# Fitting a minibinder to a RanBP2-type domain-containing protein

The target, a RanBP2-type domain-containing protein from Gammaproteobacteria, poses a problem of mixed chemistry. Its site combines a helix and several loops, with greasy side chains lying beside amides, carboxylates and exposed backbone. A binder has to cover nonpolar surface while leaving polar groups a partner or access to water.

Target sequence: MEKIFTDQNLMLVVNVQNLLAAEGILGELRNTYASGASGSLAFTEVWPELWIAKRDVARASAVLSALSQQPEQAWICASCVEENPSSFDFCWQCGEPSP

The starting binder has 90 residues and three helices: SYHAFRIGNRIIYSAEEISRQLSILNDYIKRLAKGEEVVQVNLEFVEEQIKIVERELEELGEDNPEYRKLKKMLEKFREQLEELIEEMRQ

All structures here are computed models, and all binding outcomes are predictions drawn from them, with nothing measured. Each round mutates the incumbent, the best design so far, which stays in place unless a variant outranks it.

## The target's helix face

Problem 1. Does the Y28F+V39I variant gain or lose affinity for the target?

Solution. It is predicted to gain affinity and becomes the incumbent. On binder helix 1, Phe28 keeps the tyrosine's contact with target Met11 and adds Asn15. In the following loop, Ile39 retains the backbone hydrogen bond to target Asn18 and now rests against Gln17 and Asn18. Closer packing may explain the gain, but neither mutation is tested alone.

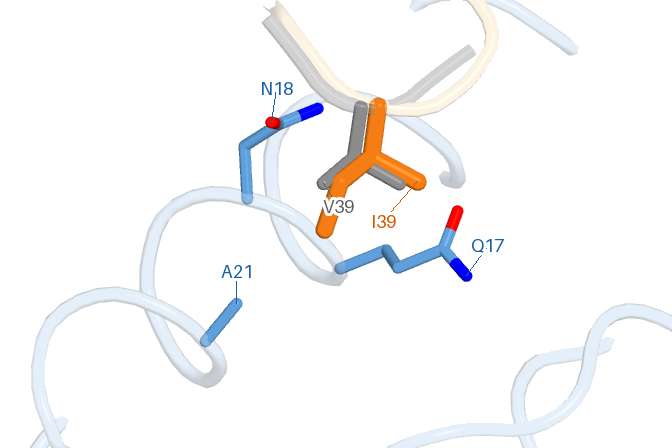
V39I beside target Gln17, Asn18 and Ala21, with the old side chain gray, the new one orange and target residues blue. Each close-up shows one of several predicted models, with close polar atoms joined by dashes; a bond that most other predictions lack is treated as absent in the text.

Problem 2. Does F28H+R55Y reduce the binder's affinity?

Solution. Yes, predicted affinity falls sharply. In the incumbent, Phe28 covers target Met11 and Asn15, while Arg55 on helix 2 meets target Phe43. The variant cannot be placed reliably, so its contacts are unknown. Polar histidine may be a poor neighbor for methionine, though Tyr55 could also contribute.

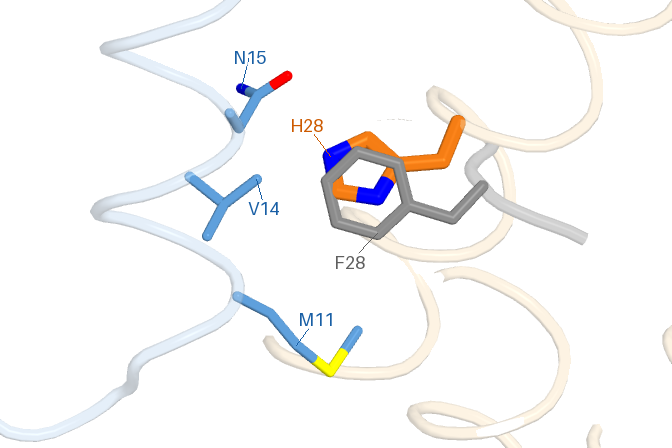
F28H with target Met11, Val14 and Asn15.

Problem 3. Should N9Q+I39A be considered a downgrade from the incumbent?

Solution. Yes, a predicted downgrade. Binder Ala39 only grazes target Val14 and Asn18, losing the isoleucine's packing and the backbone hydrogen bond. A larger side chain may hold that backbone in position. Binder loop residue 9 also trades contact with target Glu45 for a faint touch on Gln8.

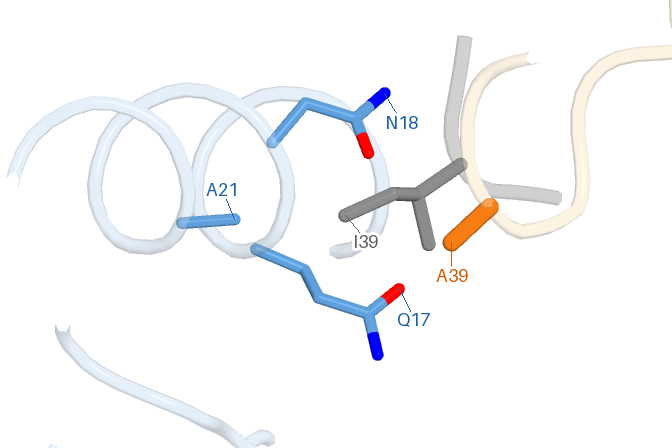
I39A with target Gln17, Asn18 and Ala21.

## The binder's helices and the target's aromatic loop

Problem 4. Does E44D+K69D make the binder bind better?

Solution. No, it is predicted to bind far worse, and no dependable arrangement emerges. Binder Glu44 on helix 2 has no lasting target contact, whereas Lys69 on helix 3 lies against target Trp92 and hydrogen-bonds to the Glu83 backbone. Short, negative aspartate probably cannot replace that lysine, although the pairing leaves the cause uncertain.

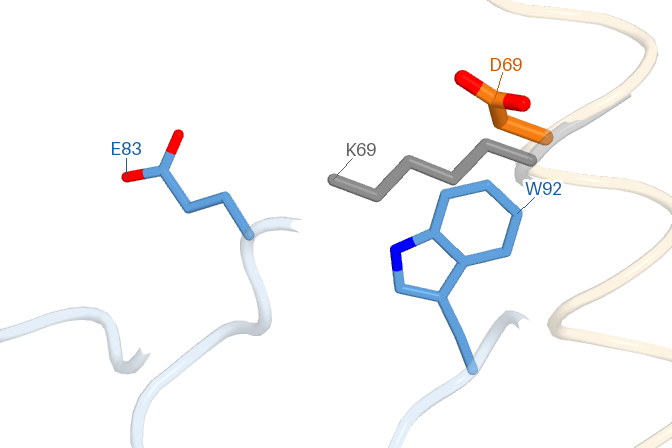
K69D near target Glu83 and Trp92, with the variant laid onto the earlier pose.

Problem 5. Is E17Y+L25R predicted to improve on the incumbent?

Solution. No, it is a large step backward, with no trustworthy model of the complex. Both positions lie on binder helix 1, where Glu17 skims target Leu12 and Leu25 presses against target Met11. Burying arginine's charge beside methionine is a plausible cost.

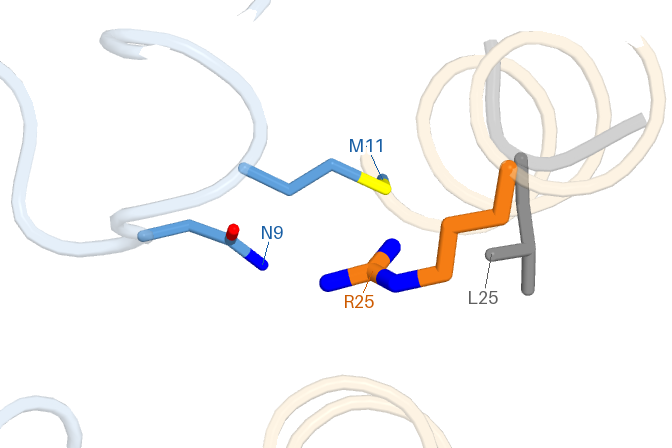
L25R near target Asn9 and Met11, with the variant superimposed on the earlier pose.

Problem 6. Does N26A+K76M make the association less stable?

Solution. No, the modelled association becomes more stable, and both mutations carry forward. On binder helix 1, Ala26 gives up asparagine's hydrogen bond to the target Ser87 backbone and nestles against Ser87 and Phe88, while binder Ser23 now bonds to Ser87 through backbone. On helix 3, Met76 extends lysine's contact with target Phe90 to include Phe88 and Trp92. A flexible, uncharged chain seems well suited to these rings.

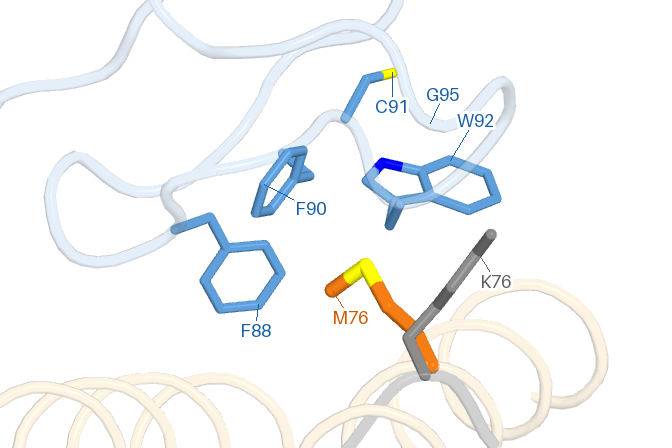
K76M among target Phe88, Phe90, Cys91, Trp92 and Gly95.

## Polar contacts and the rim

Problem 7. Does the Y13N+Q21N variant gain or lose affinity?

Solution. It loses predicted affinity. Binder loop residue Tyr13 hydrogen-bonds to target Asp7 and the Asn9 backbone; asparagine does neither. On helix 1, Asn21 keeps target Asn9 and Met11 but loses Leu12. Hydrogen bonds from binder Ile11 and Glu56 also disappear, suggesting that shorter side chains loosen a wider network.

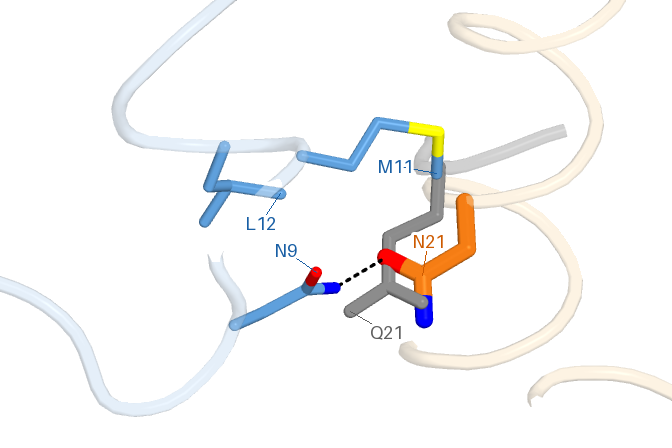
Q21N with target Asn9, Met11 and Leu12.

Problem 8. Does S23K+A26D reduce affinity for the target?

Solution. Yes, computed affinity decreases. On binder helix 1, Lys23 exchanges the backbone hydrogen bond to target Ser87 for a salt bridge with Glu72 and contact with Pro85. Asp26 bonds to target Ser87 and still meets Phe88, while binder Met76 loses Phe90. The new polar contacts may not repay the cost of placing a carboxylate against an aromatic ring.

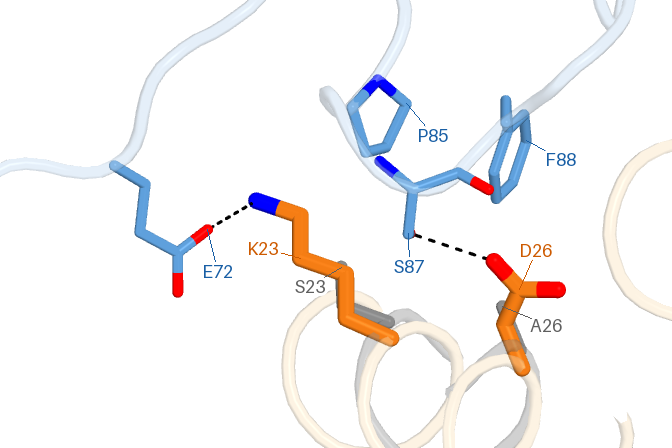
S23K+A26D with target Glu72, Pro85, Ser87 and Phe88.

Problem 9. Should R20S+Q40G count as a downgrade?

Solution. No, it is essentially a lateral move in the predictions, and the incumbent stays. Binder Arg20 on helix 1 only brushes target Glu72, while loop residue Gln40 lies against target Val14 and Leu29. Neither replacement holds a steady contact. These interactions may be dispensable, or offset by new ones such as binder Ser23 bonding to Glu72.

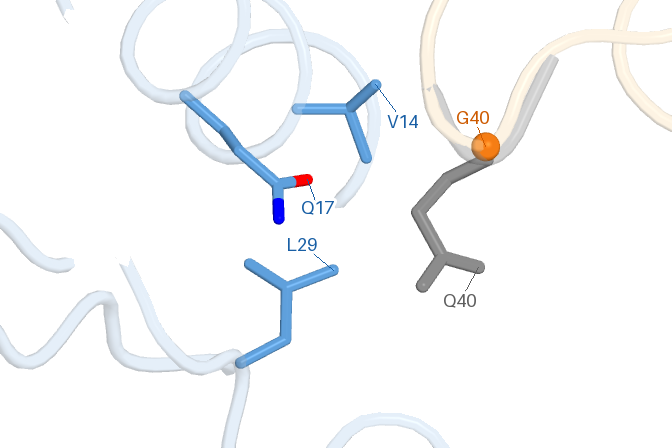
Q40G with target Val14, Gln17 and Leu29.

Problem 10. Does K30Y+K72L improve binding?

Solution. No, predicted binding is worse. On binder helix 1, Tyr30 still touches target Asp89 but lacks lysine's salt bridge to it and hydrogen bond to the Ser87 backbone. On helix 3, Leu72 loses the bond to target Gln93 and scarcely reaches Trp92. Both sites appear to suit lysine's long carbon chain and charged tip.

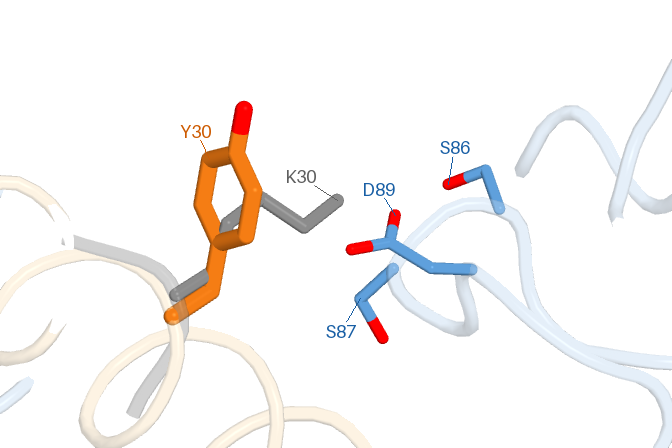
K30Y with target Ser86, Ser87 and Asp89.

Problem 11. Is V41K+E56R expected to be an improvement?

Solution. No, it is a major predicted setback, leaving the binder's placement uncertain. Binder loop residue Val41 lightly touches target Val14, and Glu56 on helix 2 hydrogen-bonds to target Asn9. Arginine replaces an acceptor with a bulky donor, while lysine brings charge near a nonpolar side chain. Either could be responsible.

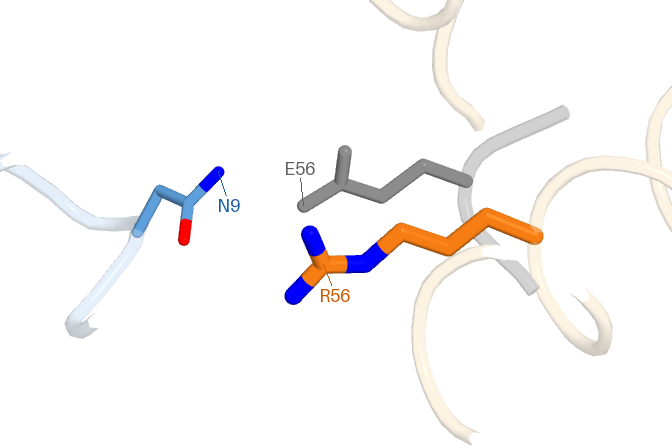
E56R beside target Asn9.

Problem 12. Does N9Q+K71Y destabilize the association?

Solution. No, modelled stability is about the same, and neither mutation is kept. Binder loop residue 9 shifts its glancing contacts from target Thr44 and Glu45 to Gln8, Thr44 and Trp47. Position 71 on helix 3 makes no steady contact either way. Tolerance of N9Q here points toward I39A as the liability in round 3.

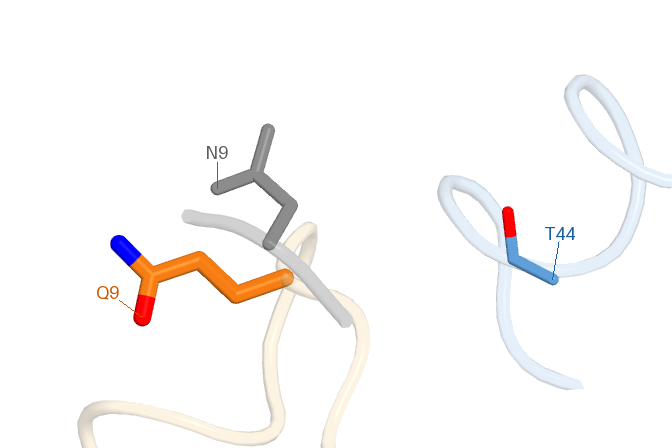
Binder mutation N9Q beside target Thr44.

## Around target Met11 and Phe88

Problem 13. Does the Y13T+A26V variant gain or lose affinity?

Solution. It is predicted to lose a great deal, and no reliable complex results. Threonine is probably too short to reproduce binder Tyr13's bonds to target Asp7 and Asn9. Branched valine may also crowd the space that Ala26 occupies against target Ser87 and Phe88.

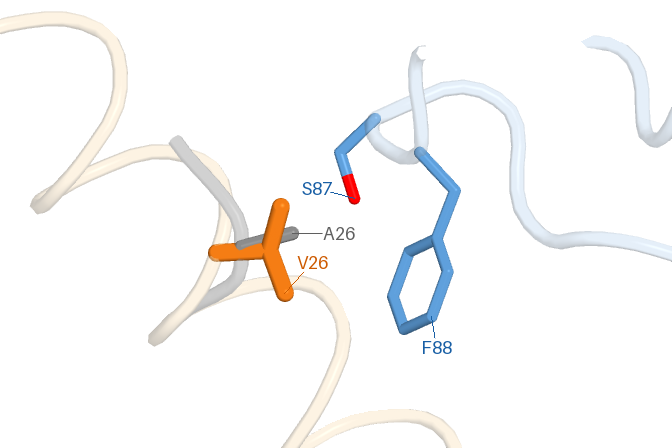
A26V with target Ser87 and Phe88.

Problem 14. Does Q49M+F77L reduce the binder's affinity?

Solution. No, predicted affinity increases, and this variant becomes the incumbent. Met49 on binder helix 2 meets target Met11, as glutamine does, and Leu77 on helix 3 keeps phenylalanine's contact with target Phe88. Unchanged partners explain little, though methionine offers a greasier surface. Elsewhere, binder Ser23 adds a hydrogen bond to target Ser87 and binder Met73 regains Pro85, hinting at better seating.

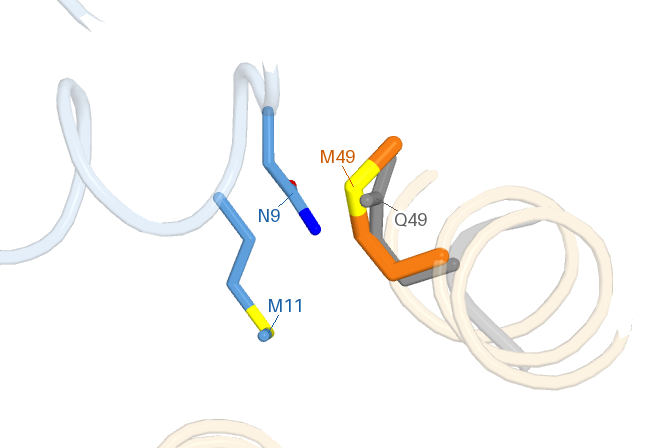
Q49M with target Asn9 and Met11.

Problem 15. Is S23T+M49Q a downgrade from the incumbent?

Solution. Yes, a severe predicted downgrade, with no convincing placement. In the incumbent, Ser23 fits against target Pro85 and bonds to Ser87, while Met49 touches target Met11. Earlier incumbents accommodate Gln49, so suspicion falls on threonine's extra methyl group, though that remains an inference.

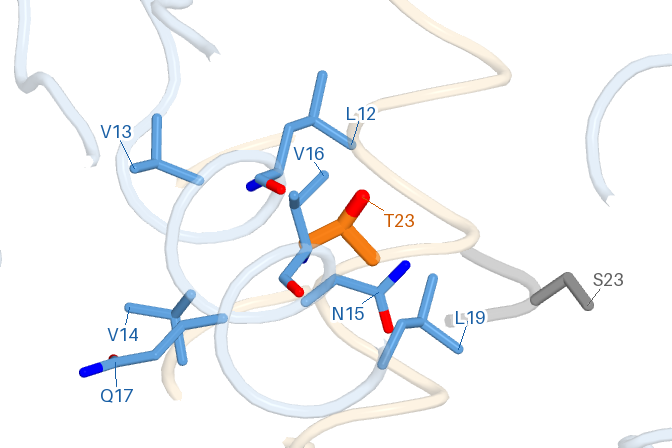
S23T with the variant laid onto the earlier pose, showing target Leu12 through Gln17 and Leu19.

Problem 16. Does K30L+I39A make the binder bind better?

Solution. No, it is expected to bind worse. Binder Leu30 stays against target Asp89 but cannot supply lysine's salt bridge or hydrogen bond. Ala39 again loses close packing and the backbone bond to target Asn18. Both changes echo earlier losses, and their shares cannot be separated.

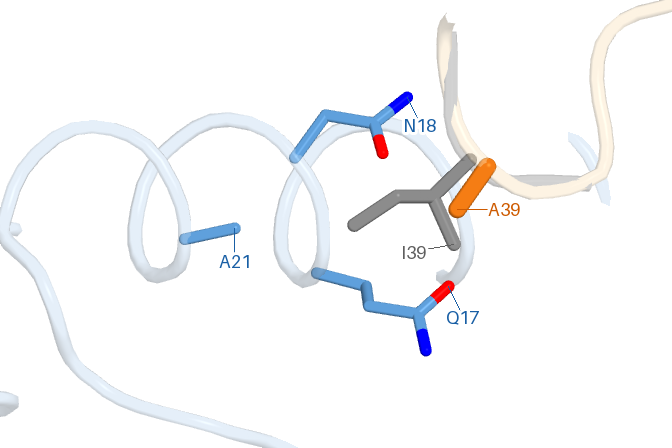
I39A beside target Gln17, Asn18 and Ala21.

Problem 17. Is I11S+F45D predicted to improve on the incumbent?

Solution. No, it is a long step backward, and the binder shifts position. Phe45 on binder helix 2 covers target Leu10, Met11 and Val14; aspartate retains only Leu10, and its charge probably suits this greasy patch poorly. In the binder loop, Ser11 loses isoleucine's contact with target Trp47 and the backbone bond to Gln8. Binder Tyr13 and Gln21 also release target Asn9.

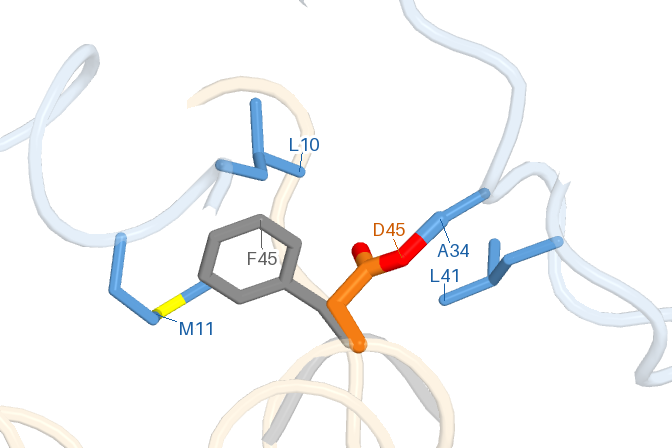
F45D near target Leu10, Met11, Ala34 and Leu41, with the old binder laid onto the new pose.

Problem 18. Does L22I+L77R make the association less stable?

Solution. Yes, the computed association weakens. Binder Arg77 abandons leucine's contact with target Phe88, and Ile22 on helix 1 loses a marginal touch on the same ring. Binder Met76 also leaves Phe88, suggesting that a charge here unsettles the neighboring nonpolar cluster.

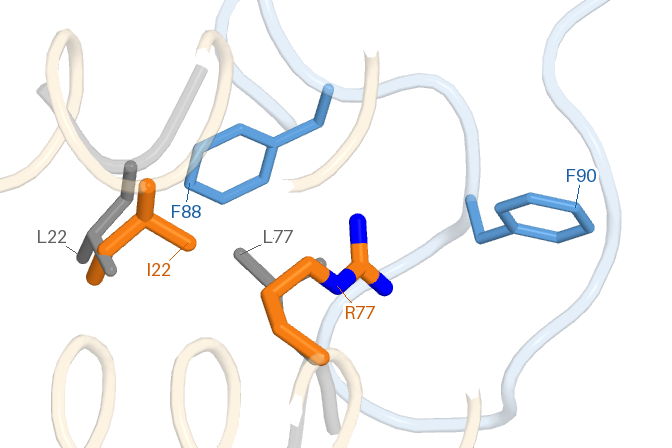
L22I+L77R with target Phe88 and Phe90.

Problem 19. Does the G8Y+F28I variant gain or lose affinity?

Solution. It loses predicted affinity. Binder Ile28 just grazes target Met11 and misses Asn15, both of which phenylalanine covers, so a broad nonpolar ring seems the better fit. Binder loop position 8 has no steady target contact before or after, though replacing glycine could alter the loop's shape.

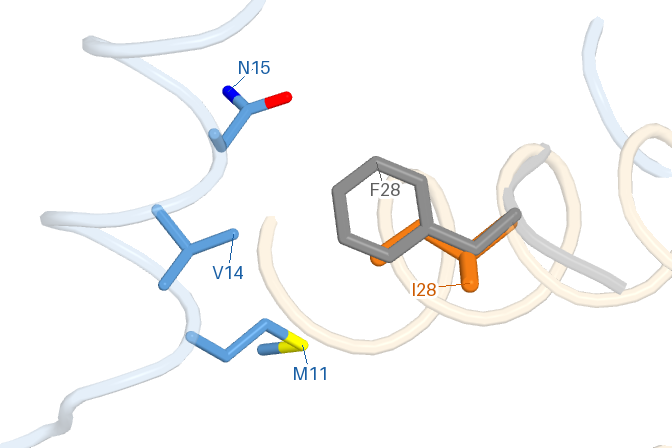
F28I with target Met11, Val14 and Asn15.

## The whole interface

The best design is the round 14 variant, carrying N26A+Y28F+V39I+Q49M+K76M+F77L. It is predicted to bind far better than the start, and its interface is modelled with confidence.

Final sequence: SYHAFRIGNRIIYSAEEISRQLSILADFIKRLAKGEEVIQVNLEFVEEMIKIVERELEELGEDNPEYRKLKKMLEMLREQLEELIEEMRQ

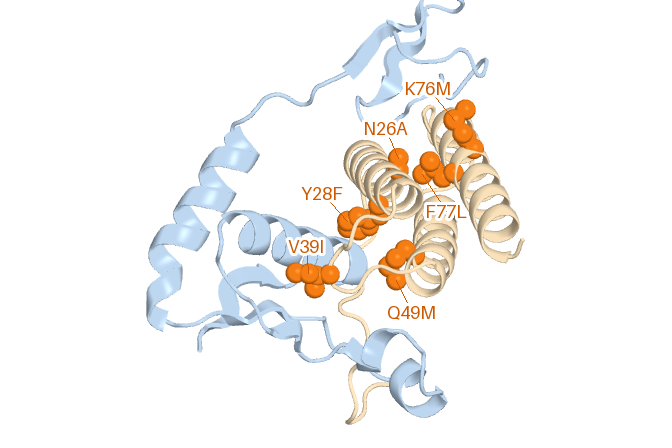
The final complex, with the target pale blue, the binder pale orange and side chains that differ from the start as orange spheres.

The predictions favor a binder that covers two nonpolar patches, although paired mutations make each residue's role an inference. Around target Met11, they favor phenylalanine at binder positions 28 and 45, supported by Ile24, Leu25 and Met49, with Ile39 reaching target Gln17 and Asn18. Around target Phe88, Phe90 and Trp92, they favor binder Met73, Met76 and Leu77, with small Ser23 and Ala26 beside target Ser87.

At the edges, the preferred polar side chains are long: binder Tyr13, Gln21 and Glu56 for the target's Asp7 to Asn9 loop, Lys30 for target Asp89, and Lys69 and Lys72 alongside target Trp92. The predictions argue against putting charge into either nonpolar patch, enlarging binder positions 23 and 26, shortening Tyr13 or Ile39, or replacing these lysines with side chains that lack their reach and positive tip.